# Fitting a helical minibinder to an ArsR-type protein

The target, an HTH arsR-type domain-containing protein, presents a largely helical surface where aliphatic and aromatic side chains lie beside charged ones. A binder has to cover the nonpolar groups without crowding them, while leaving each nearby charge either a partner or access to water. Here an 83-residue minibinder takes on that problem.

Target sequence: MVRTPNSEPDVFGALSHPARRQMLEVLAEADYSVNEIAGHFAMSRPAVSQHLAILKDAGLVTDRREGRCIYYRMEPLGLKPVIDWVSHYRAFWPKHIEQLENLLDKMDE

Starting binder sequence: SDEELRIFGFVMKVFLKYVARKAIERGTREQIEQVISVLQKLKEDFKRAAEAVAENPLFVSILEKLQNLIDEIVEQLREKLAQ

Here is the predicted structure of the unmutated complex.
């Protein structure tokens, strides 16, 4: 059976919630564990985990296990659908966004 | 829609802050200089875009805030280079 793709990242939906925008903004500044993120917000760790799962499913964050801790980081590639969304207004900046993305990749080498 | 434009502004802000963070944390001096150069060109792109969409005040405002953010980030990166 050929699997029918019926999903794509829902970045606009994931970012419609203020708490998820705040979590992404926090993660833009540093990588954090779930416990550290929960320390920034007046909400339970399960509620934070649910929001982080939504961000991860949208491709906006990734996680990694280090020992007993799970750390989250922002995934800049996941922002691309929103950045590209404006391109129907005559693609004013795709060249320079691409150059920044390439520099980001080189810095992670 | 206005909501989509606001999300675009937020996303671009977060992206640029992330670029600044990585340049400060991991960038060589040459890479930081390259980031500054590209950010200045991107600022000009935002300026031209604001002129092209002048009839949409929300979009103009978002693009102007992004230009100001670039100025702040370039200042931070130049301070890093001076250390």
């Amino acid at each position: 059976m050929v699997r029918t793709p019926n999903s794509e990242p829902d970045v606009f939906g994931a970012l419609s919630h203020p708490a998820r925008r705040q979590m992404l903004e926090v993660l833009a500044e540093a990588d954090y564990s779930v416990n550290e993120i929960a320390g920034h917000f007046a909400m339970s760790r399960p509620a934070v985990s649910q929001h982080l799962a939504i961000l991860k499913d949208a491709g906006l964050v990734t996680d990694r296990r280090e020992g007993r801790c799970i750390y989250y980081r922002m995934e800049p590639l996941g922002l691309k659908p929103v950045i590209d969304w404006v391109s129907h207004y005559r693609a004013f900046w795709p060249k320079h966004i691409e150059q920044l993305e390439n520099l980001l990749d080189k810095m992670d080498e | 829609s206005d909501e989509e434009l606001r999300i675009f502004g937020f996303v671009m802000k977060v992206f640029l802050k992330y670029v600044a963070r990585k340049a400060i944390e991991r960038g060589t001096r040459e890479q930081i200089e390259q980031v500054i150069s590209v950010l200045q060109k991107l600022k000009e792109d935002f300026k031209r875009a604001a002129e092209a969409v002048a009839e949409n005040p929300l979009f103009v405002s978002i693009l102007e805030k992004l230009q100001n953010l670039i100025d702040e980030i370039v200042e931070q990166l130049r301070e890093k280079l001076a250390q």

All structures and effects on binding are computed rather than measured, so they may be mistaken. Each candidate is made from the running best, initially the starting binder, and compared with it.

## E4M/F15Y

Together, E4M and F15Y in binder helix 1 are predicted to be neutral and are not kept. Met4 meets the target's Phe12 and Trp85, as Glu4 does. Tyr15 stays in the hydrophobic patch around target Ile83 and Leu100, gaining Pro76 but losing Ile97 and Glu101.

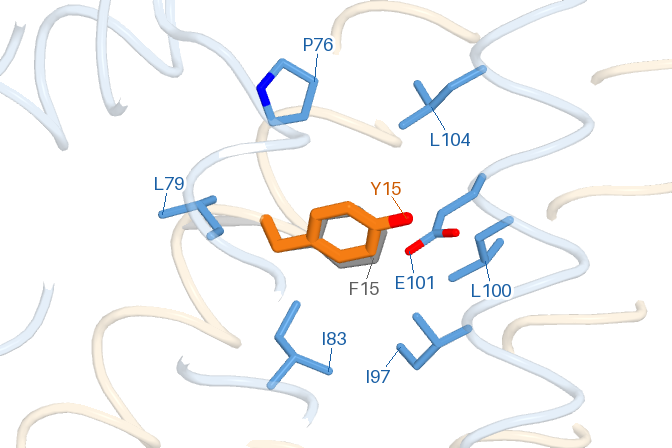
F15Y is shown with the old side chain gray, the new one orange and target residues, including Pro76, Ile83 and Ile97, blue. The close-ups each come from a single predicted structure, whose polar contacts are dashed; the text counts only contacts that most of the models share.

## F8L/Q34E

F8L/Q34E is expected to bind about as well as the running best, which stays. In helix 1, Leu8 keeps target Val82, Trp85 and Val86 but, unlike the larger phenylalanine, misses Ile83 and Trp93. In helix 2, Glu34 preserves glutamine's contact with target Leu103.

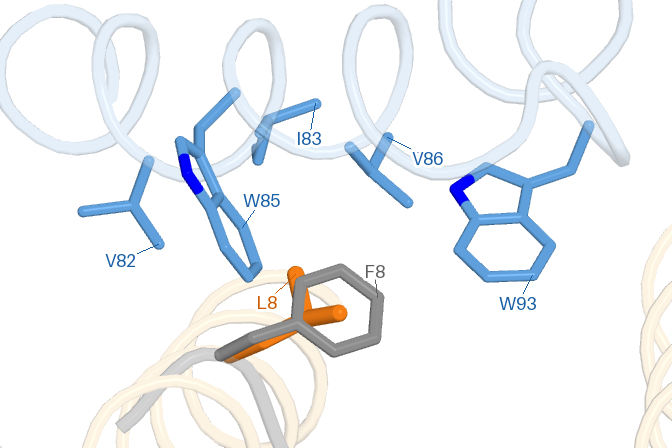
F8L is shown with target Val82, Ile83, Trp85, Val86 and Trp93.

## R26K

The prediction for R26K, late in helix 1, is neutral, so arginine stays. Lys26 still lies against target Met107 and adds a salt bridge to Asp108. An ion pair must repay the cost of shedding water, which may be why this one brings no evident gain.

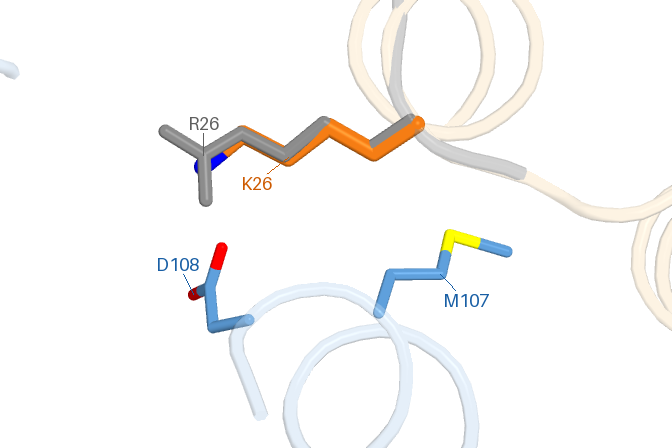
R26K appears beside target Met107 and Asp108.

## E4Y

E4Y is predicted to be neutral and is set aside. Near the start of helix 1, tyrosine touches the same target residues as glutamate, Phe12 and Trp85. Their aromatic character apparently creates no preference for an aromatic partner.

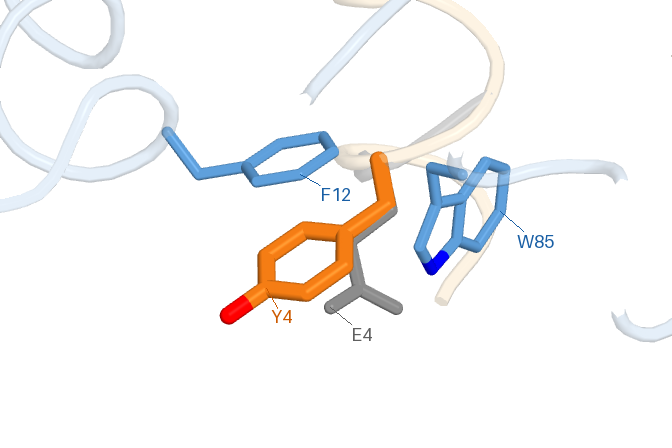
E4Y appears beside target Phe12 and Trp85.

## F10Y/D45L

F10Y/D45L is expected to be a far weaker binder and is dropped. In helix 1, Tyr10 keeps target Arg21 and Glu25 but loses the phenylalanine's contacts with Leu15 and Leu24. In helix 2, Leu45 cannot make the aspartate's hydrogen bond to target His96, and it also loses Phe92. Either substitution, or both, could be responsible.

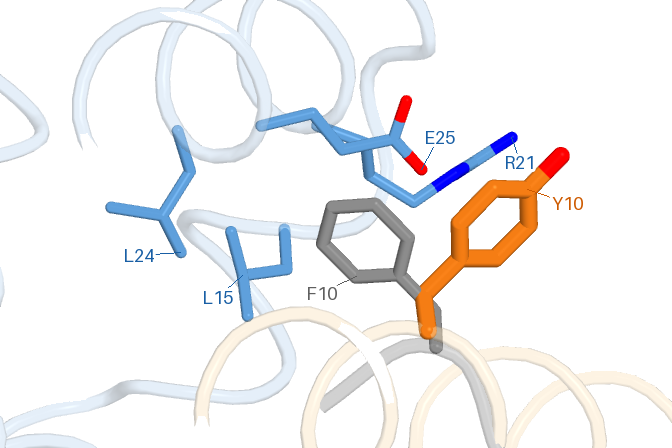
F10Y is shown with target Leu15, Arg21, Leu24 and Glu25.

## E3Q/Q31I

A neutral effect is predicted for E3Q/Q31I, and neither substitution is kept. In helix 1, Glu3 has no lasting partner, and Gln3 only grazes target Ser16 and Arg21. In helix 2, Ile31 firms up glutamine's faint contact with target Met107. Both positions seem peripheral.

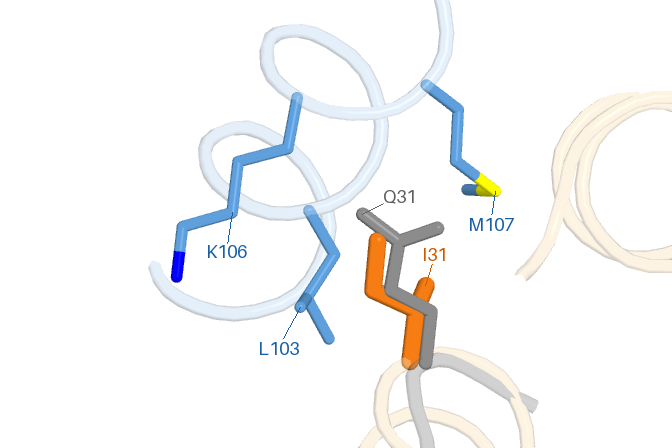
Q31I is shown with target Leu103, Lys106 and Met107.

## F10N

F10N is predicted to be neutral, so Phe10 remains. Asparagine gives up the ring's contacts with target Leu15 and Leu24 but hydrogen-bonds to Glu25, which in turn loses its salt bridge to binder Lys17. The gains and losses may roughly cancel.

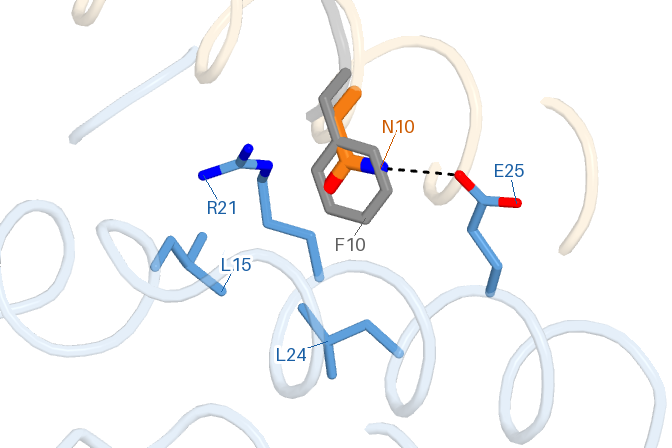
F10N appears among target Leu15, Arg21, Leu24 and Glu25.

## E4R

E4R is predicted to be beneficial, and this candidate becomes the running best. Arg4 rests against target Phe12 and Trp85 just as glutamate does, so the contacts alone do not explain the gain. Removing the negative charge seems insufficient, since tyrosine does that too. One possibility is attraction between arginine's positive charge and the aromatic rings.

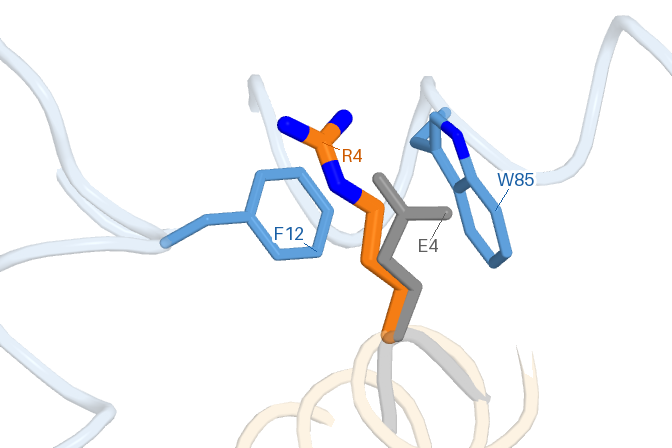
E4R is shown with target Phe12 and Trp85.

## V19M

With V19M in helix 1, predicted binding is essentially unchanged, and valine stays. The longer methionine keeps target Leu100 and Leu104 and also reaches Met107. The cost of ordering a flexible side chain may offset that added contact.

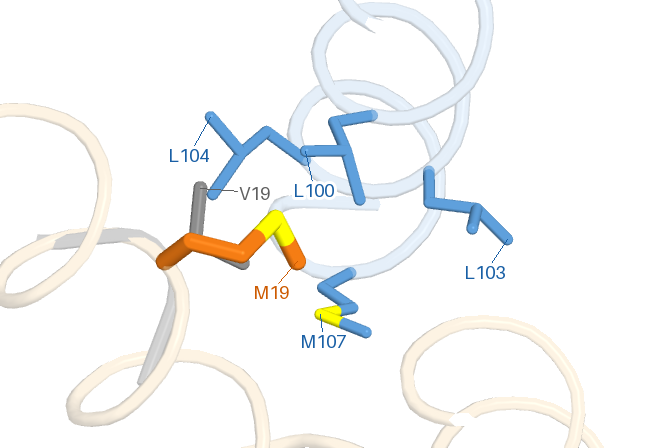
V19M appears with target Leu100, Leu103, Leu104 and Met107.

## V11A/K41G

V11A/K41G is expected to be a stronger binder, and both substitutions join E4R in the running best. In helix 1, Ala11 keeps target Val82 but gives up Leu79 and Ile83. Binder Val14 now reaches target Glu25 and Leu79, while binder Phe15 loses Leu79. In helix 2, Gly41 retains little of lysine's contact with target His96. Smaller residues may let the helices settle differently, but neither substitution can be credited alone.

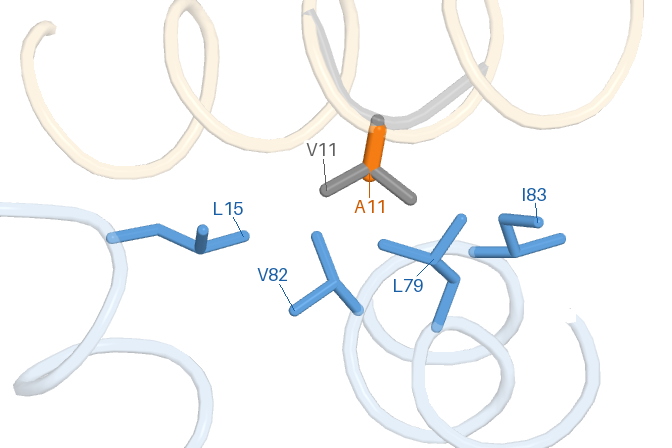
V11A is shown with target Leu15, Leu79, Val82 and Ile83.

## F10Q

F10Q is predicted to be deleterious and is dropped. Gln10 hydrogen-bonds to target Arg21 and Glu25 but abandons Leu15 and Leu24. Lost hydrophobic contact cannot be the whole explanation, because asparagine loses the same leucines with a neutral outcome. Glutamine's extra length may matter, or the substitutions now in the running best may make the ring harder to spare.

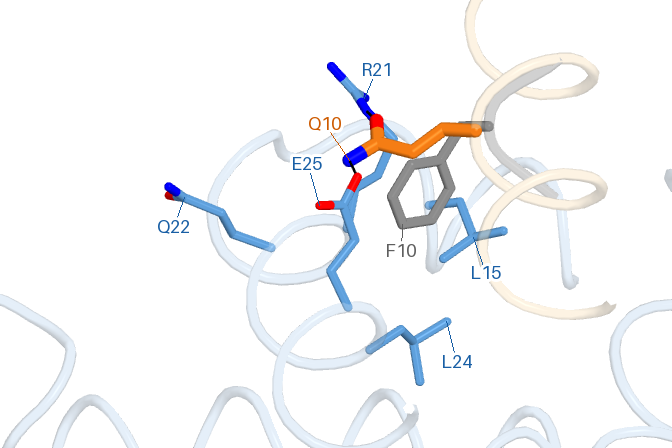
F10Q appears with target Leu15, Arg21, Gln22, Leu24 and Glu25.

## A11T/G27S

The pair A11T/G27S is predicted to be neutral and is not carried forward. Thr11 keeps target Val82 and regains Leu79, while Ser27, in a binder loop, only brushes target Met107, as glycine does. Threonine is about the size of valine, which cautions against assuming that position 11 must be as small as alanine.

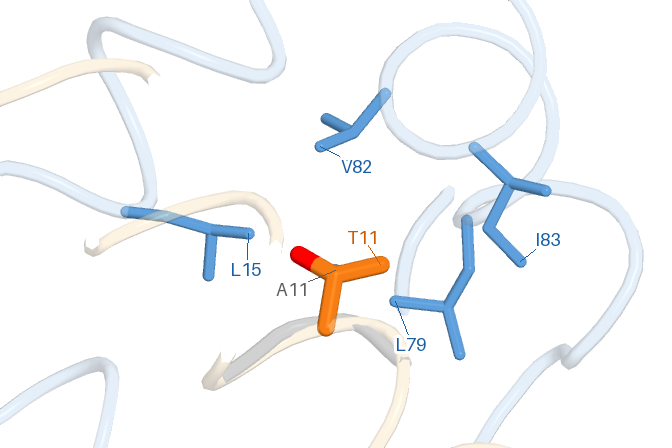
A11T is shown with target Leu15, Leu79, Val82 and Ile83.

## F8Q/Y18D

A weaker binder is expected from F8Q/Y18D, so both helix 1 aromatics stay. Gln8 hydrogen-bonds to target Trp85 and touches Phe12 and Val82, but loses Ile83, Val86 and Trp93. Asp18 keeps only target Met74, giving up Pro76, Leu104 and tyrosine's hydrogen bond to Arg73. Polar groups probably cover these mostly nonpolar surfaces poorly, though each substitution's share is unknown.

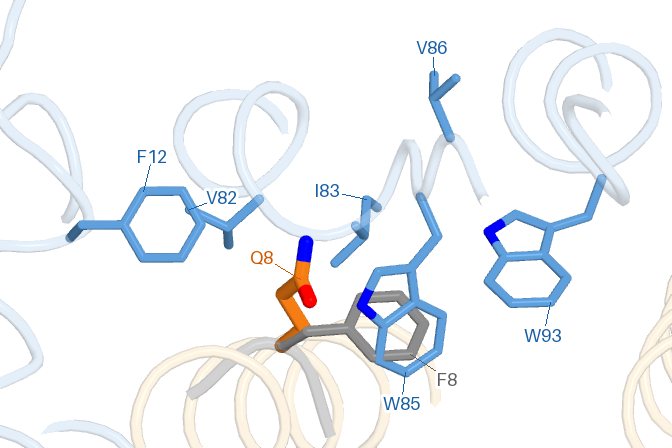
F8Q appears with target Phe12, Val82, Ile83, Trp85, Val86 and Trp93.

## A49V

A49V, in helix 2, is predicted to be beneficial and enters the running best. Where alanine touches target Phe92, valine meets Ala91 and Trp93. Binder Asp45 and Ala52 also lose target Phe92, so the gain plausibly reflects a better fit of the branched side chain against the tryptophan rather than broader contact.

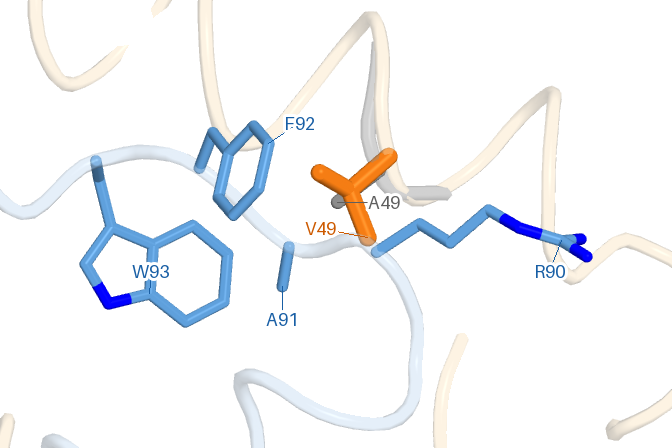
A49V is shown with target Arg90, Ala91, Phe92 and Trp93.

## R21K/K47E

The prediction for R21K/K47E is deleterious, and the running best stands. The binder's Arg21, in helix 1, hydrogen-bonds to the backbone of target Leu27, lies along Glu29 and Ala30, and forms a salt bridge with Asp31. Lysine keeps only Glu29. Position 47, in helix 2, has no persistent target contact in either form. Loss of arginine's branched, hydrogen-bonding tip is therefore the likelier cause, although the charge reversal at 47 could contribute.

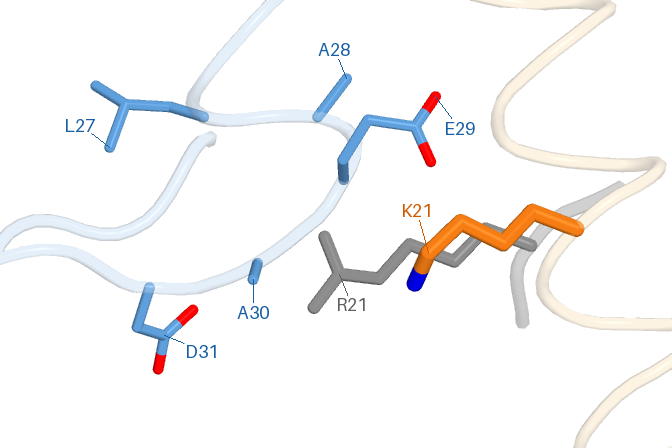
R21K appears with target Leu27, Ala28, Glu29, Ala30 and Asp31.

## Q31L

Q31L is predicted to be neutral and is not kept. Leucine settles against target Lys106, whereas glutamine only skims Lys106 and Met107. As in the isoleucine candidate, a nonpolar side chain at this edge of helix 2 brings no evident advantage.

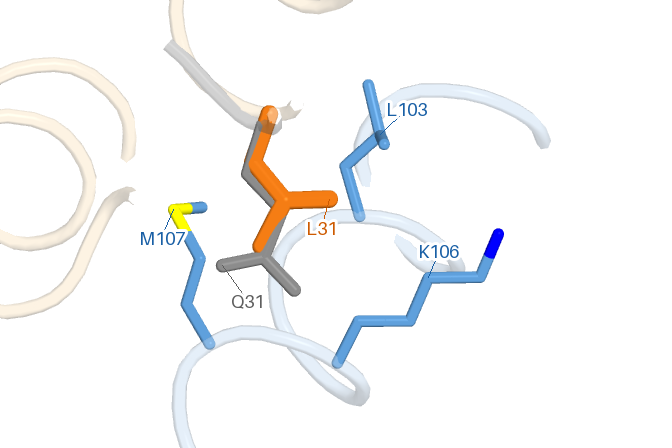
Q31L is shown with target Leu103, Lys106 and Met107.

## E4R/V11A/K41G/A49V

The best design overall carries E4R/V11A/K41G/A49V. It is expected to be a far stronger binder than the start, and its interface is modelled with confidence.

Final binder sequence: SDERLRIFGFAMKVFLKYVARKAIERGTREQIEQVISVLQGLKEDFKRVAEAVAENPLFVSILEKLQNLIDEIVEQLREKLAQ

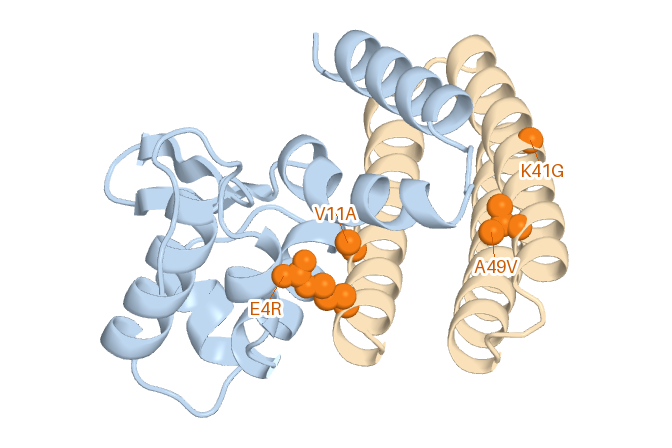
The whole final complex shows the target in pale blue, the binder in pale orange and the side chains that differ from the start as orange spheres.

## What this target wants from a binder

The predictions favor a hydrophobic face built mainly from two helices. On binder helix 1, Phe8, Met12, Phe15 and Tyr18 cover the target surface that includes Met74, Ile83, Trp93, Ile97 and Leu104. On helix 2, Val38, Leu42, Phe46 and Val49 gather along target Trp93, His96 and Leu100. Polar contacts border this face: binder Arg21 engages target Leu27 and Asp31, binder Lys13 and Lys17 pair with target Glu25, and binder Asp45 hydrogen-bonds to target His96.

The clearest predicted preferences in the binder are arginine at position 4 and valine over alanine at 49. Ala11 and Gly41 are favored as a pair, and nothing tried at position 10 improves on phenylalanine.

The predictions argue against glutamine at 10, against F8Q/Y18D and R21K/K47E, and most strongly against F10Y/D45L. Since those pairs are never separated, the cautious course is to keep the binder's aromatics at 8, 10 and 18, along with Arg21 and Asp45. Extra contacts from positions 19, 26 and 31 to the far end of the target's chain bring no clear predicted benefit.